# Designing a minibinder for a ChsH2 OB-fold domain

The binder covered an exposed strand, a neighboring hydrophobic patch and an acidic rim on its target, a ChsH2 C-terminal OB-fold domain-containing protein from Pseudomonadota. All structures and binding effects here were computed, and would need experiments to confirm them.

Target sequence: MQTAESRSPETQAAPSLAVLRCGACGKPTYPASAYGCQYCGAEPERGTVEQMPARGTLRNYVTVHAPLVRDMPPPFVVGEVDFAEGIREEVLLDVASEAELAPGMTVQGVIRADAPCGDRYPLRFVPASQEVQR

Starting binder, 69 residues: GLIIIVEFEGMEIEAEVPDEQEENLEEPGYMLFRFIRKLLGLENAEVEMFYEDDDDDVIARVIIRRKEQ

The predicted pose of the binder on its target:
């Protein structure tokens, strides 16, 4: 008998946001490592970590034309995304230019570990693939 | 369009807001501040913002300072 390790290789899972579900008021706080509920202040130990889809509505975006951190060459696009249950976050958009974007469009998280600074900031967002139009 | 200039510890970071976001003038400068704060781990940063008119553009100047404790 042998307890071979998990030989299941880590495959790409759909990206998700880890949120702290408050045990007192029931609302989510992002990130899940927050020091407490952003709405009522309950301690994080009273909450649970939940995963929510990393998919949301793009509200606005700007193109940055200067290096912000080493190894992230400009230009790059930063956007603000509304996720479910009132979560709003600033994210990196993995697009060639803002011409691919419009306010109100749906964007989807993807993992780009090989991108510039991908070891620290692997989660990027792209326009959701649209299979609905033909 | 709107140009955002972020000043932080001797850096000046220029960003441009697309024209189609005129309806989203709800402070794209604060969005960029929050992104930078998160990216650089600036837990106690303060922000000051004001707008300038240029002949061609509106410039939002965003001054980020590390809060001393």
């Amino acid at each position: 008998m042998q307890t071979a390790e998990s030989r299941s290789p880590e495959t790409q899972a759909a990206p998700s946001l880890a949120v702290l579900r408050c045990g007192a008021c029931g609302k989510p706080t992002y990130p899940a490592s927050a020091y407490g509920c952003q709405y009522c202040g309950a301690e994080p130990e009273r909450g649970t970590v939940e995963q929510m889809p990393a998919r949301g509505t793009l509200r606005n975006y700007v193109t940055v034309h200067a290096p912000l951190v080493r190894d992230m060459p400009p230009p790059f696009v930063v956007g603000e995304v509304d996720f479910a249950e009132g979560i709003r976050e600033e994210v990196l958009l993995d697009v060639a230019s803002e011409a691919e974007l419009a306010p109100g469009m749906t964007v989807q998280g993807v993992i780009r570990a090989d991108a510039p600074c991908g070891d620290r900031y692997p989660l990027r967002f792209v326009p959701a693939s649209q299979e609905v139009q033909r | 369009g709107l140009i955002i200039i972020v000043e932080f510890e001797g850096m000046e970071i220029e960003a441009e807001v697309p024209d189609e976001q005129e309806e989203n003038l709800e402070e794209p400068g604060y969005m960029l501040f929050r992104f930078i704060r998160k990216l650089l781990g600036l837990e106690n940063a303060e922000v000051e913002m004001f707008y300038e008119d240029d002949d061609d553009d509106v410039i939002a100047r965003v001054i980020i300072r590390r809060k001393e404790q």

Below, residues numbered 59 or higher are the target's, and the rest are the binder's. The binder's second strand paired with the target backbone at T63 and H65. Its helix lay across V62, L68, V78 and L92, with R34 and K38 reaching the acidic rim of E80, E89 and E90. Each mutant was built from, and compared with, the best design so far, the incumbent.

## 1. Positions 12, 24 and 35

The replacements were E to D at position 12, N to L at position 24 and F to A at position 35. E12 grazed A66, N24 had no lasting contact, and F35 sat against L68, V78, E90 and L92. Computed binding went down. A35 reached only V78 and E90, so losing the ring probably left the hydrophobic patch underfilled.

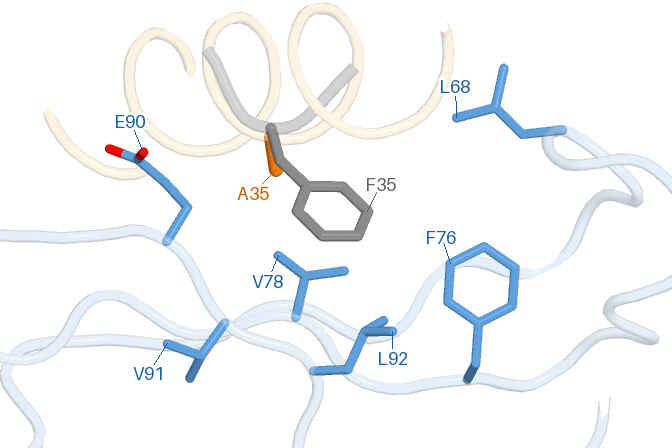
F to A at position 35 near L68, V78, E90 and L92, with the old side chain gray, the new orange and target residues blue. Dashes in these pictures mark polar contacts in a single prediction; the discussion ignores those that don't recur across predictions.

## 2. Positions 13, 15 and 35

This mutant combined I to L at position 13, A to S at position 15 and F to M at position 35. I13 had touched A66 and L68, A15 had touched V62 and V64, and F35 had covered the patch. The combination was predicted to diminish binding sharply. M35 missed L68, S15 only skimmed the target, and the backbone bonds to T63 and H65 disappeared, suggesting that the strand pairing had loosened.

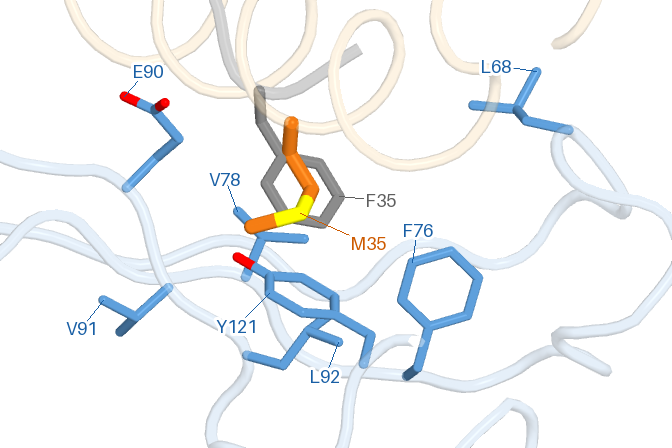
F to M at position 35 near L68, V78 and L92.

## 3. Positions 16 and 17

Next came E to T at position 16 and V to R at position 17. E16 had paired with T63 and leaned on H65, while V17 brushed V62. Computed binding went up, making this the incumbent. T16 kept the pairing and added a hydrogen bond to H65, and R17 hydrogen-bonded to N60 and Y61. These bonds, and threonine's preference for strands, may have helped.

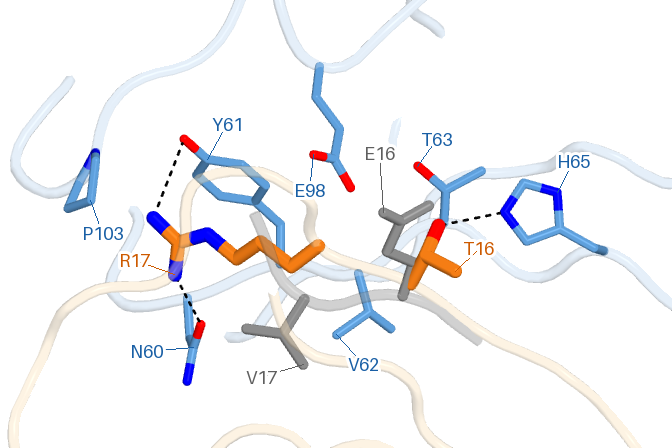
E to T at position 16 and V to R at position 17 near N60, Y61 and H65.

## 4. Positions 15 and 31

A to L at position 15 accompanied M to E at position 31. A15 had faced V62 and V64, and M31 had spanned N60 through V62 and V78 through E80. Computed binding went down steeply, and no reliable bound structure emerged. Leucine may have crowded the strand, or glutamate may have been repelled by E80.

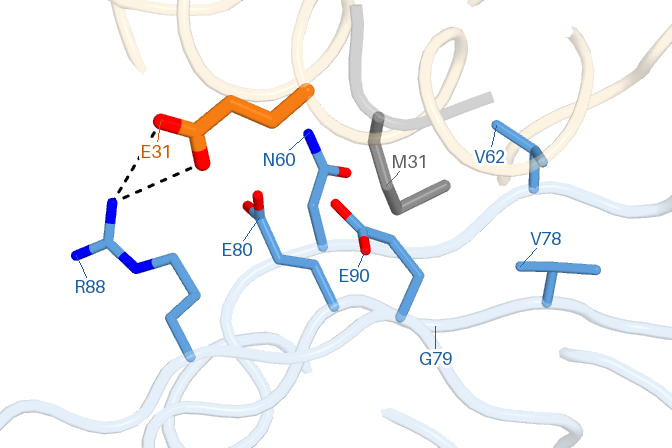
M to E at position 31 near V62, V78 and E80.

## 5. Positions 4 and 27

Here the replacements were I to V at position 4 and E to N at position 27. I4 had grazed V62, and E27 had formed a salt bridge with R59 while lying near E80. The pair was predicted to diminish binding. Neither new residue held a contact, and R34 lost its bridge to E80, pointing to weaker charge pairing.

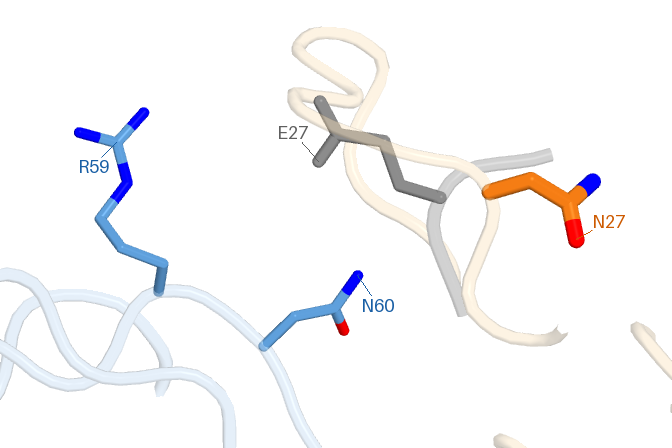
E to N at position 27 near R59 and N60.

## 6. Positions 16, 17 and 47

This mutant carried T to E at position 16, R to V at position 17 and V to P at position 47. T16 and R17 had hydrogen-bonded along the target strand, while V47 lay outside the interface. Computed binding went far down. The T63 pairing survived, but the added bonds to H65, N60 and Y61 vanished. Proline may also have disrupted the binder's third strand.

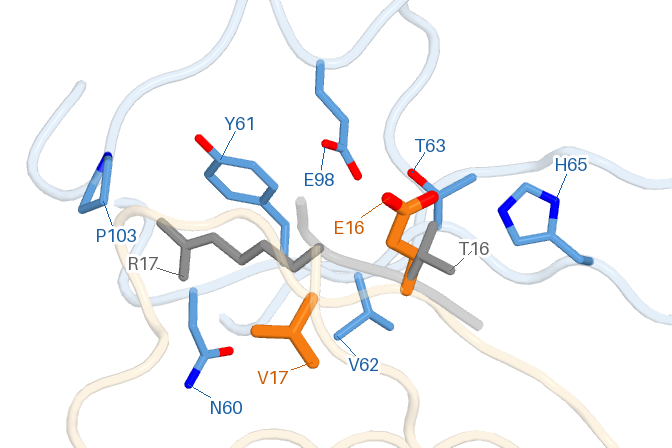
T to E at position 16 and R to V at position 17 near N60, Y61 and H65.

## 7. Positions 32 and 34

L to Y at position 32 came with R to H at position 34. L32 had rested on V62, and R34 had bridged to E80 and E90. Together they were predicted to diminish binding greatly. Y32 added V64, but H34 formed neither bridge, probably because histidine is shorter and mostly uncharged. A15 lost V64 and F35 lost L92, perhaps through crowding by tyrosine.

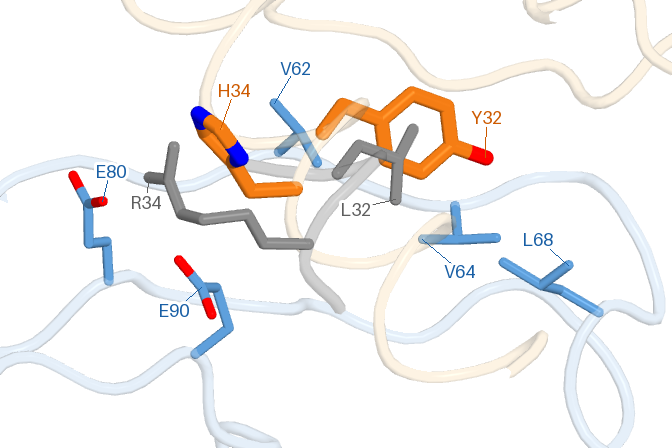
L to Y at position 32 and R to H at position 34 near V62, E80 and E90.

## 8. Positions 3, 14 and 29

The replacements were I to Y at position 3, E to L at position 14 and G to A at position 29. Only E14 had engaged the target, pairing with and resting against H65. This mutant was predicted to boost binding and became the incumbent. L14 kept the same contacts, and Y3 and A29 made no steady ones, so these sites offered no direct explanation. Elsewhere, P18 settled against Y61 and E98, and Q21 hydrogen-bonded to Y61. Alanine may have steadied the helix, but its effect was not isolated.

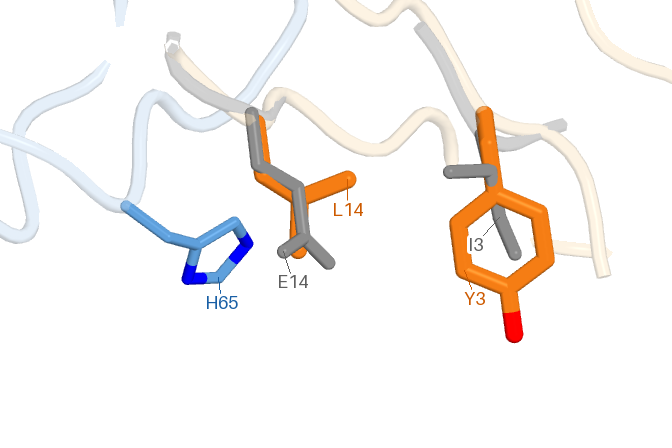
E to L at position 14 and I to Y at position 3, with H65 drawn.

## 9. Positions 15, 27 and 40

A to S at position 15 joined E to D at position 27 and L to T at position 40. A15 had touched V62 and V64, E27 had bonded to R59 and N60, and L40 had brushed L68 and V69. Computed binding went down sharply, leaving the binder's placement uncertain. A hydroxyl facing two valines was one plausible cause, and aspartate's shorter reach another.

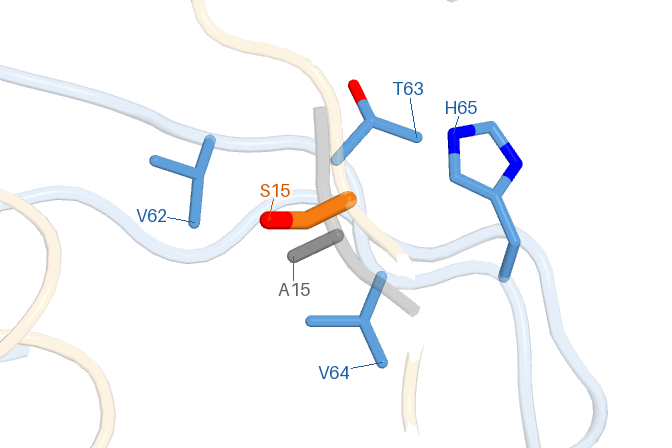
A to S at position 15 near V62 and V64, overlaid on the incumbent's pose.

## 10. Positions 14 and 39

This mutant paired L to P at position 14 with L to M at position 39. L14 had engaged H65, while L39 had touched L68, V69 and Y121. Computed binding stayed about level, and the incumbent remained. P14 retained the H65 contacts, and M39 kept all three neighbors, though not the backbone bond to Y121. Methionine seemed an adequate hydrophobic substitute.

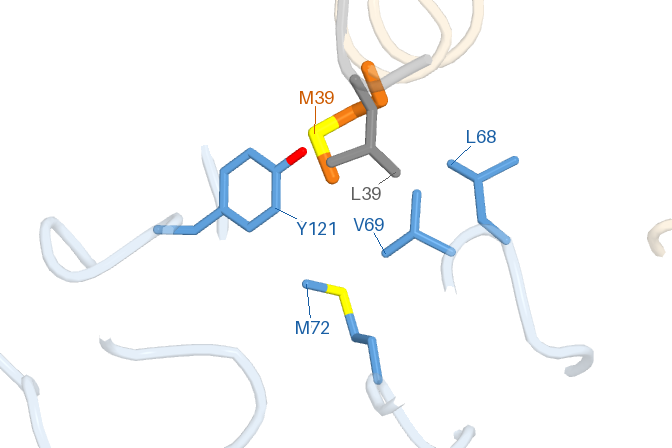
L to M at position 39 near L68, V69 and Y121.

## 11. Positions 12, 13 and 35

Next were E to W at position 12, I to V at position 13 and F to L at position 35. E12 had skimmed A66, and both I13 and F35 had contacted L68. The set was predicted to diminish binding substantially. W12 gained nothing, V13 and L35 both missed L68, and L35 also lost L92. The smaller side chains apparently fell short.

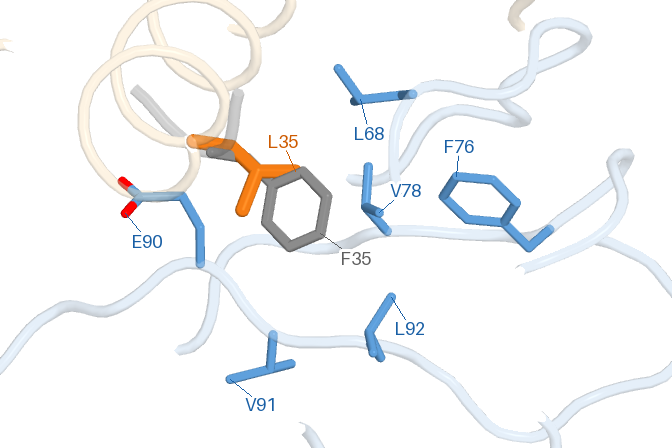
F to L at position 35 near L68, V78 and L92.

## 12. Positions 32 and 35

L to F at position 32 was combined with F to V at position 35. L32 had touched V62, beside the patch under F35. Computed binding went down heavily. F32 spread onto V64 and L68, but V35 retained only E90. A ring one turn earlier apparently could not compensate.

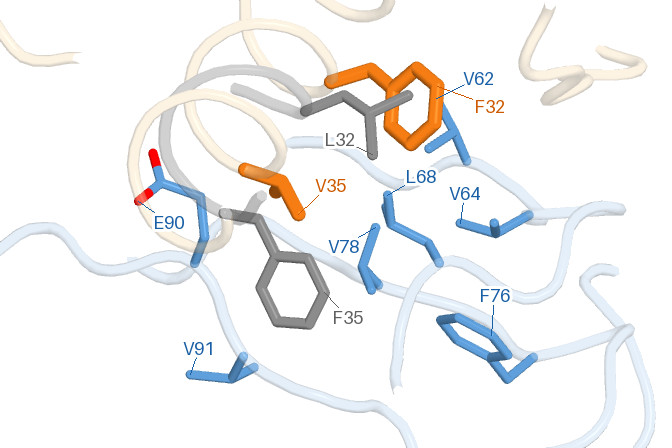
F to V at position 35 and L to F at position 32 near V62, L68 and V78.

## 13. Positions 14 and 35

The replacements were L to A at position 14, which had rested on H65, and F to Y at position 35, which had covered the patch. They were predicted to diminish binding. A14 kept only its backbone bond, and Y35 lost L92. Either reduced packing on H65 or a hydroxyl in nonpolar surroundings could have been responsible.

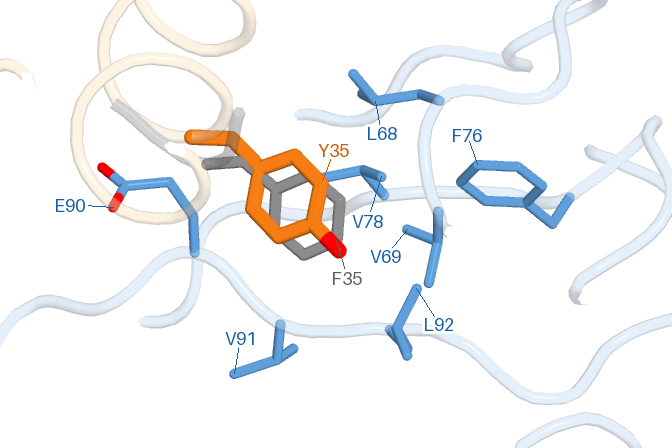
F to Y at position 35 near L68, V78 and L92.

## 14. Positions 16, 32 and 34

This mutant had T to M at position 16, L to F at position 32 and R to L at position 34. T16 had bonded to T63 and H65, L32 had touched V62, and R34 had bridged to E90. Computed binding went far down, with no dependable model of the complex. The new side chains could supply neither the H65 hydrogen bond nor the salt bridge, which probably contributed.

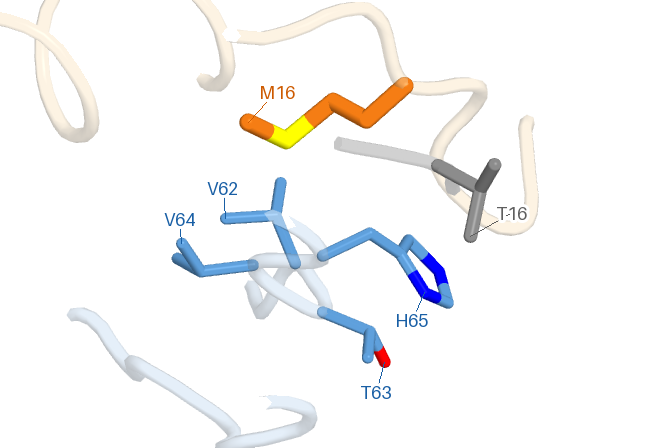
T to M at position 16 near T63 and H65.

## 15. Positions 13 and 28

I to M at position 13 accompanied P to H at position 28. I13 had lain against A66 and L68, while P28 grazed N60 and V62. The pair was predicted to diminish binding markedly. M13 added V64 and P67, and H28 pressed against N60 and V62, but Q21 and E27 lost hydrogen bonds. These mixed changes did not clearly explain the drop.

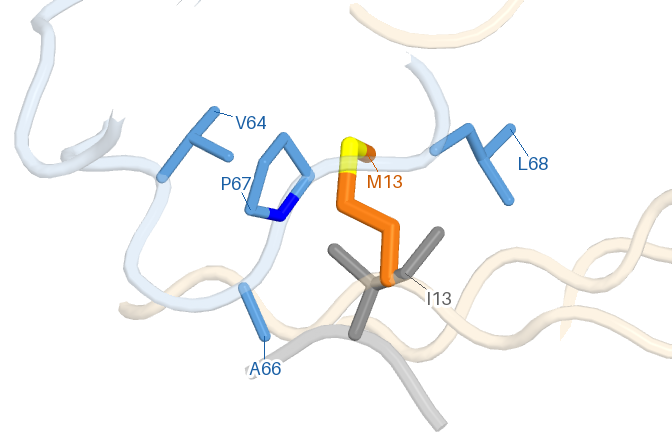
I to M at position 13 near A66, P67 and L68.

## 16. Positions 16, 32 and 34

T to S at position 16 came with L to N at position 32 and R to K at position 34. The old side chains had engaged H65, V62 and E90, respectively. Computed binding went down steeply, and the binder could not be placed reliably. Polar asparagine against V62 was a likely liability, although the two conservative replacements may also have mattered.

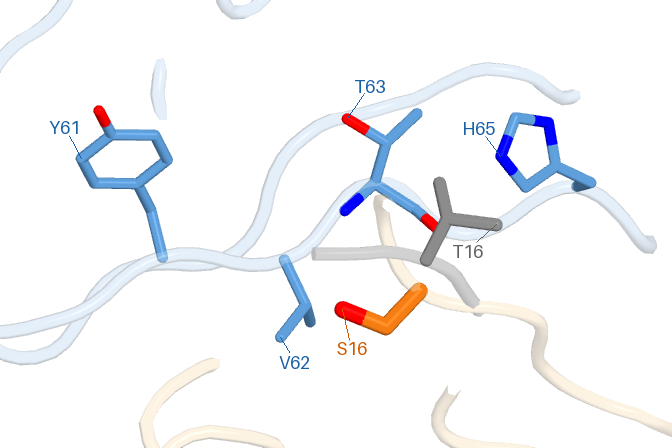
T to S at position 16 near T63 and H65, overlaid on the incumbent's pose.

## What the predictions favored

Mutant 8 was the best overall, with computed binding far above the start. It carried T16 and R17 from mutant 3, plus Y3, L14 and A29.

Final binder: GLYIIVEFEGMEILATRPDEQEENLEEPAYMLFRFIRKLLGLENAEVEMFYEDDDDDVIARVIIRRKEQ

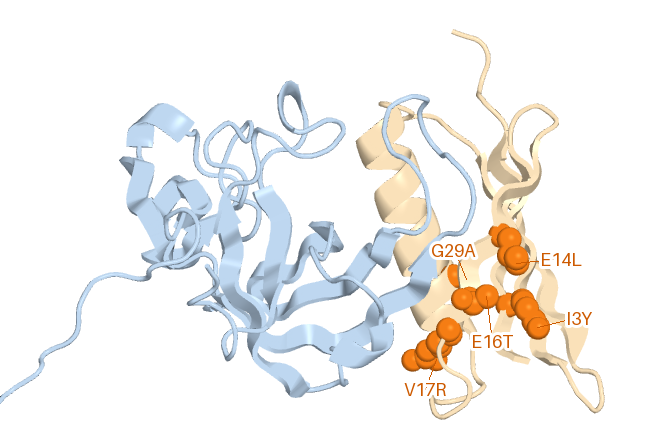
The final complex, with the target pale blue, the binder pale orange and side chains differing from the start as orange spheres.

The predictions favored a binder strand paired with the target's T63 and H65. It held isoleucine at 13 against A66 and L68, a small alanine at 15 against V62 and V64, and hydrogen-bonding threonine and arginine at 16 and 17.

On the helix, they favored hydrophobic M31, L32, F35 and I36, with leucine or methionine at 39. Complementary charges surrounded this core: E27 faced the target's R59, while R34 and K38 faced its acidic rim.

Replacements always came in groups, so individual blame remained an inference. Still, computed binding went down in every mutant that changed I13, A15, L32, R34 or F35. The predictions argued against shrinking the ring at 35, putting polar groups into the hydrophobic contacts, crowding positions 15 and 32, or giving up the salt bridges.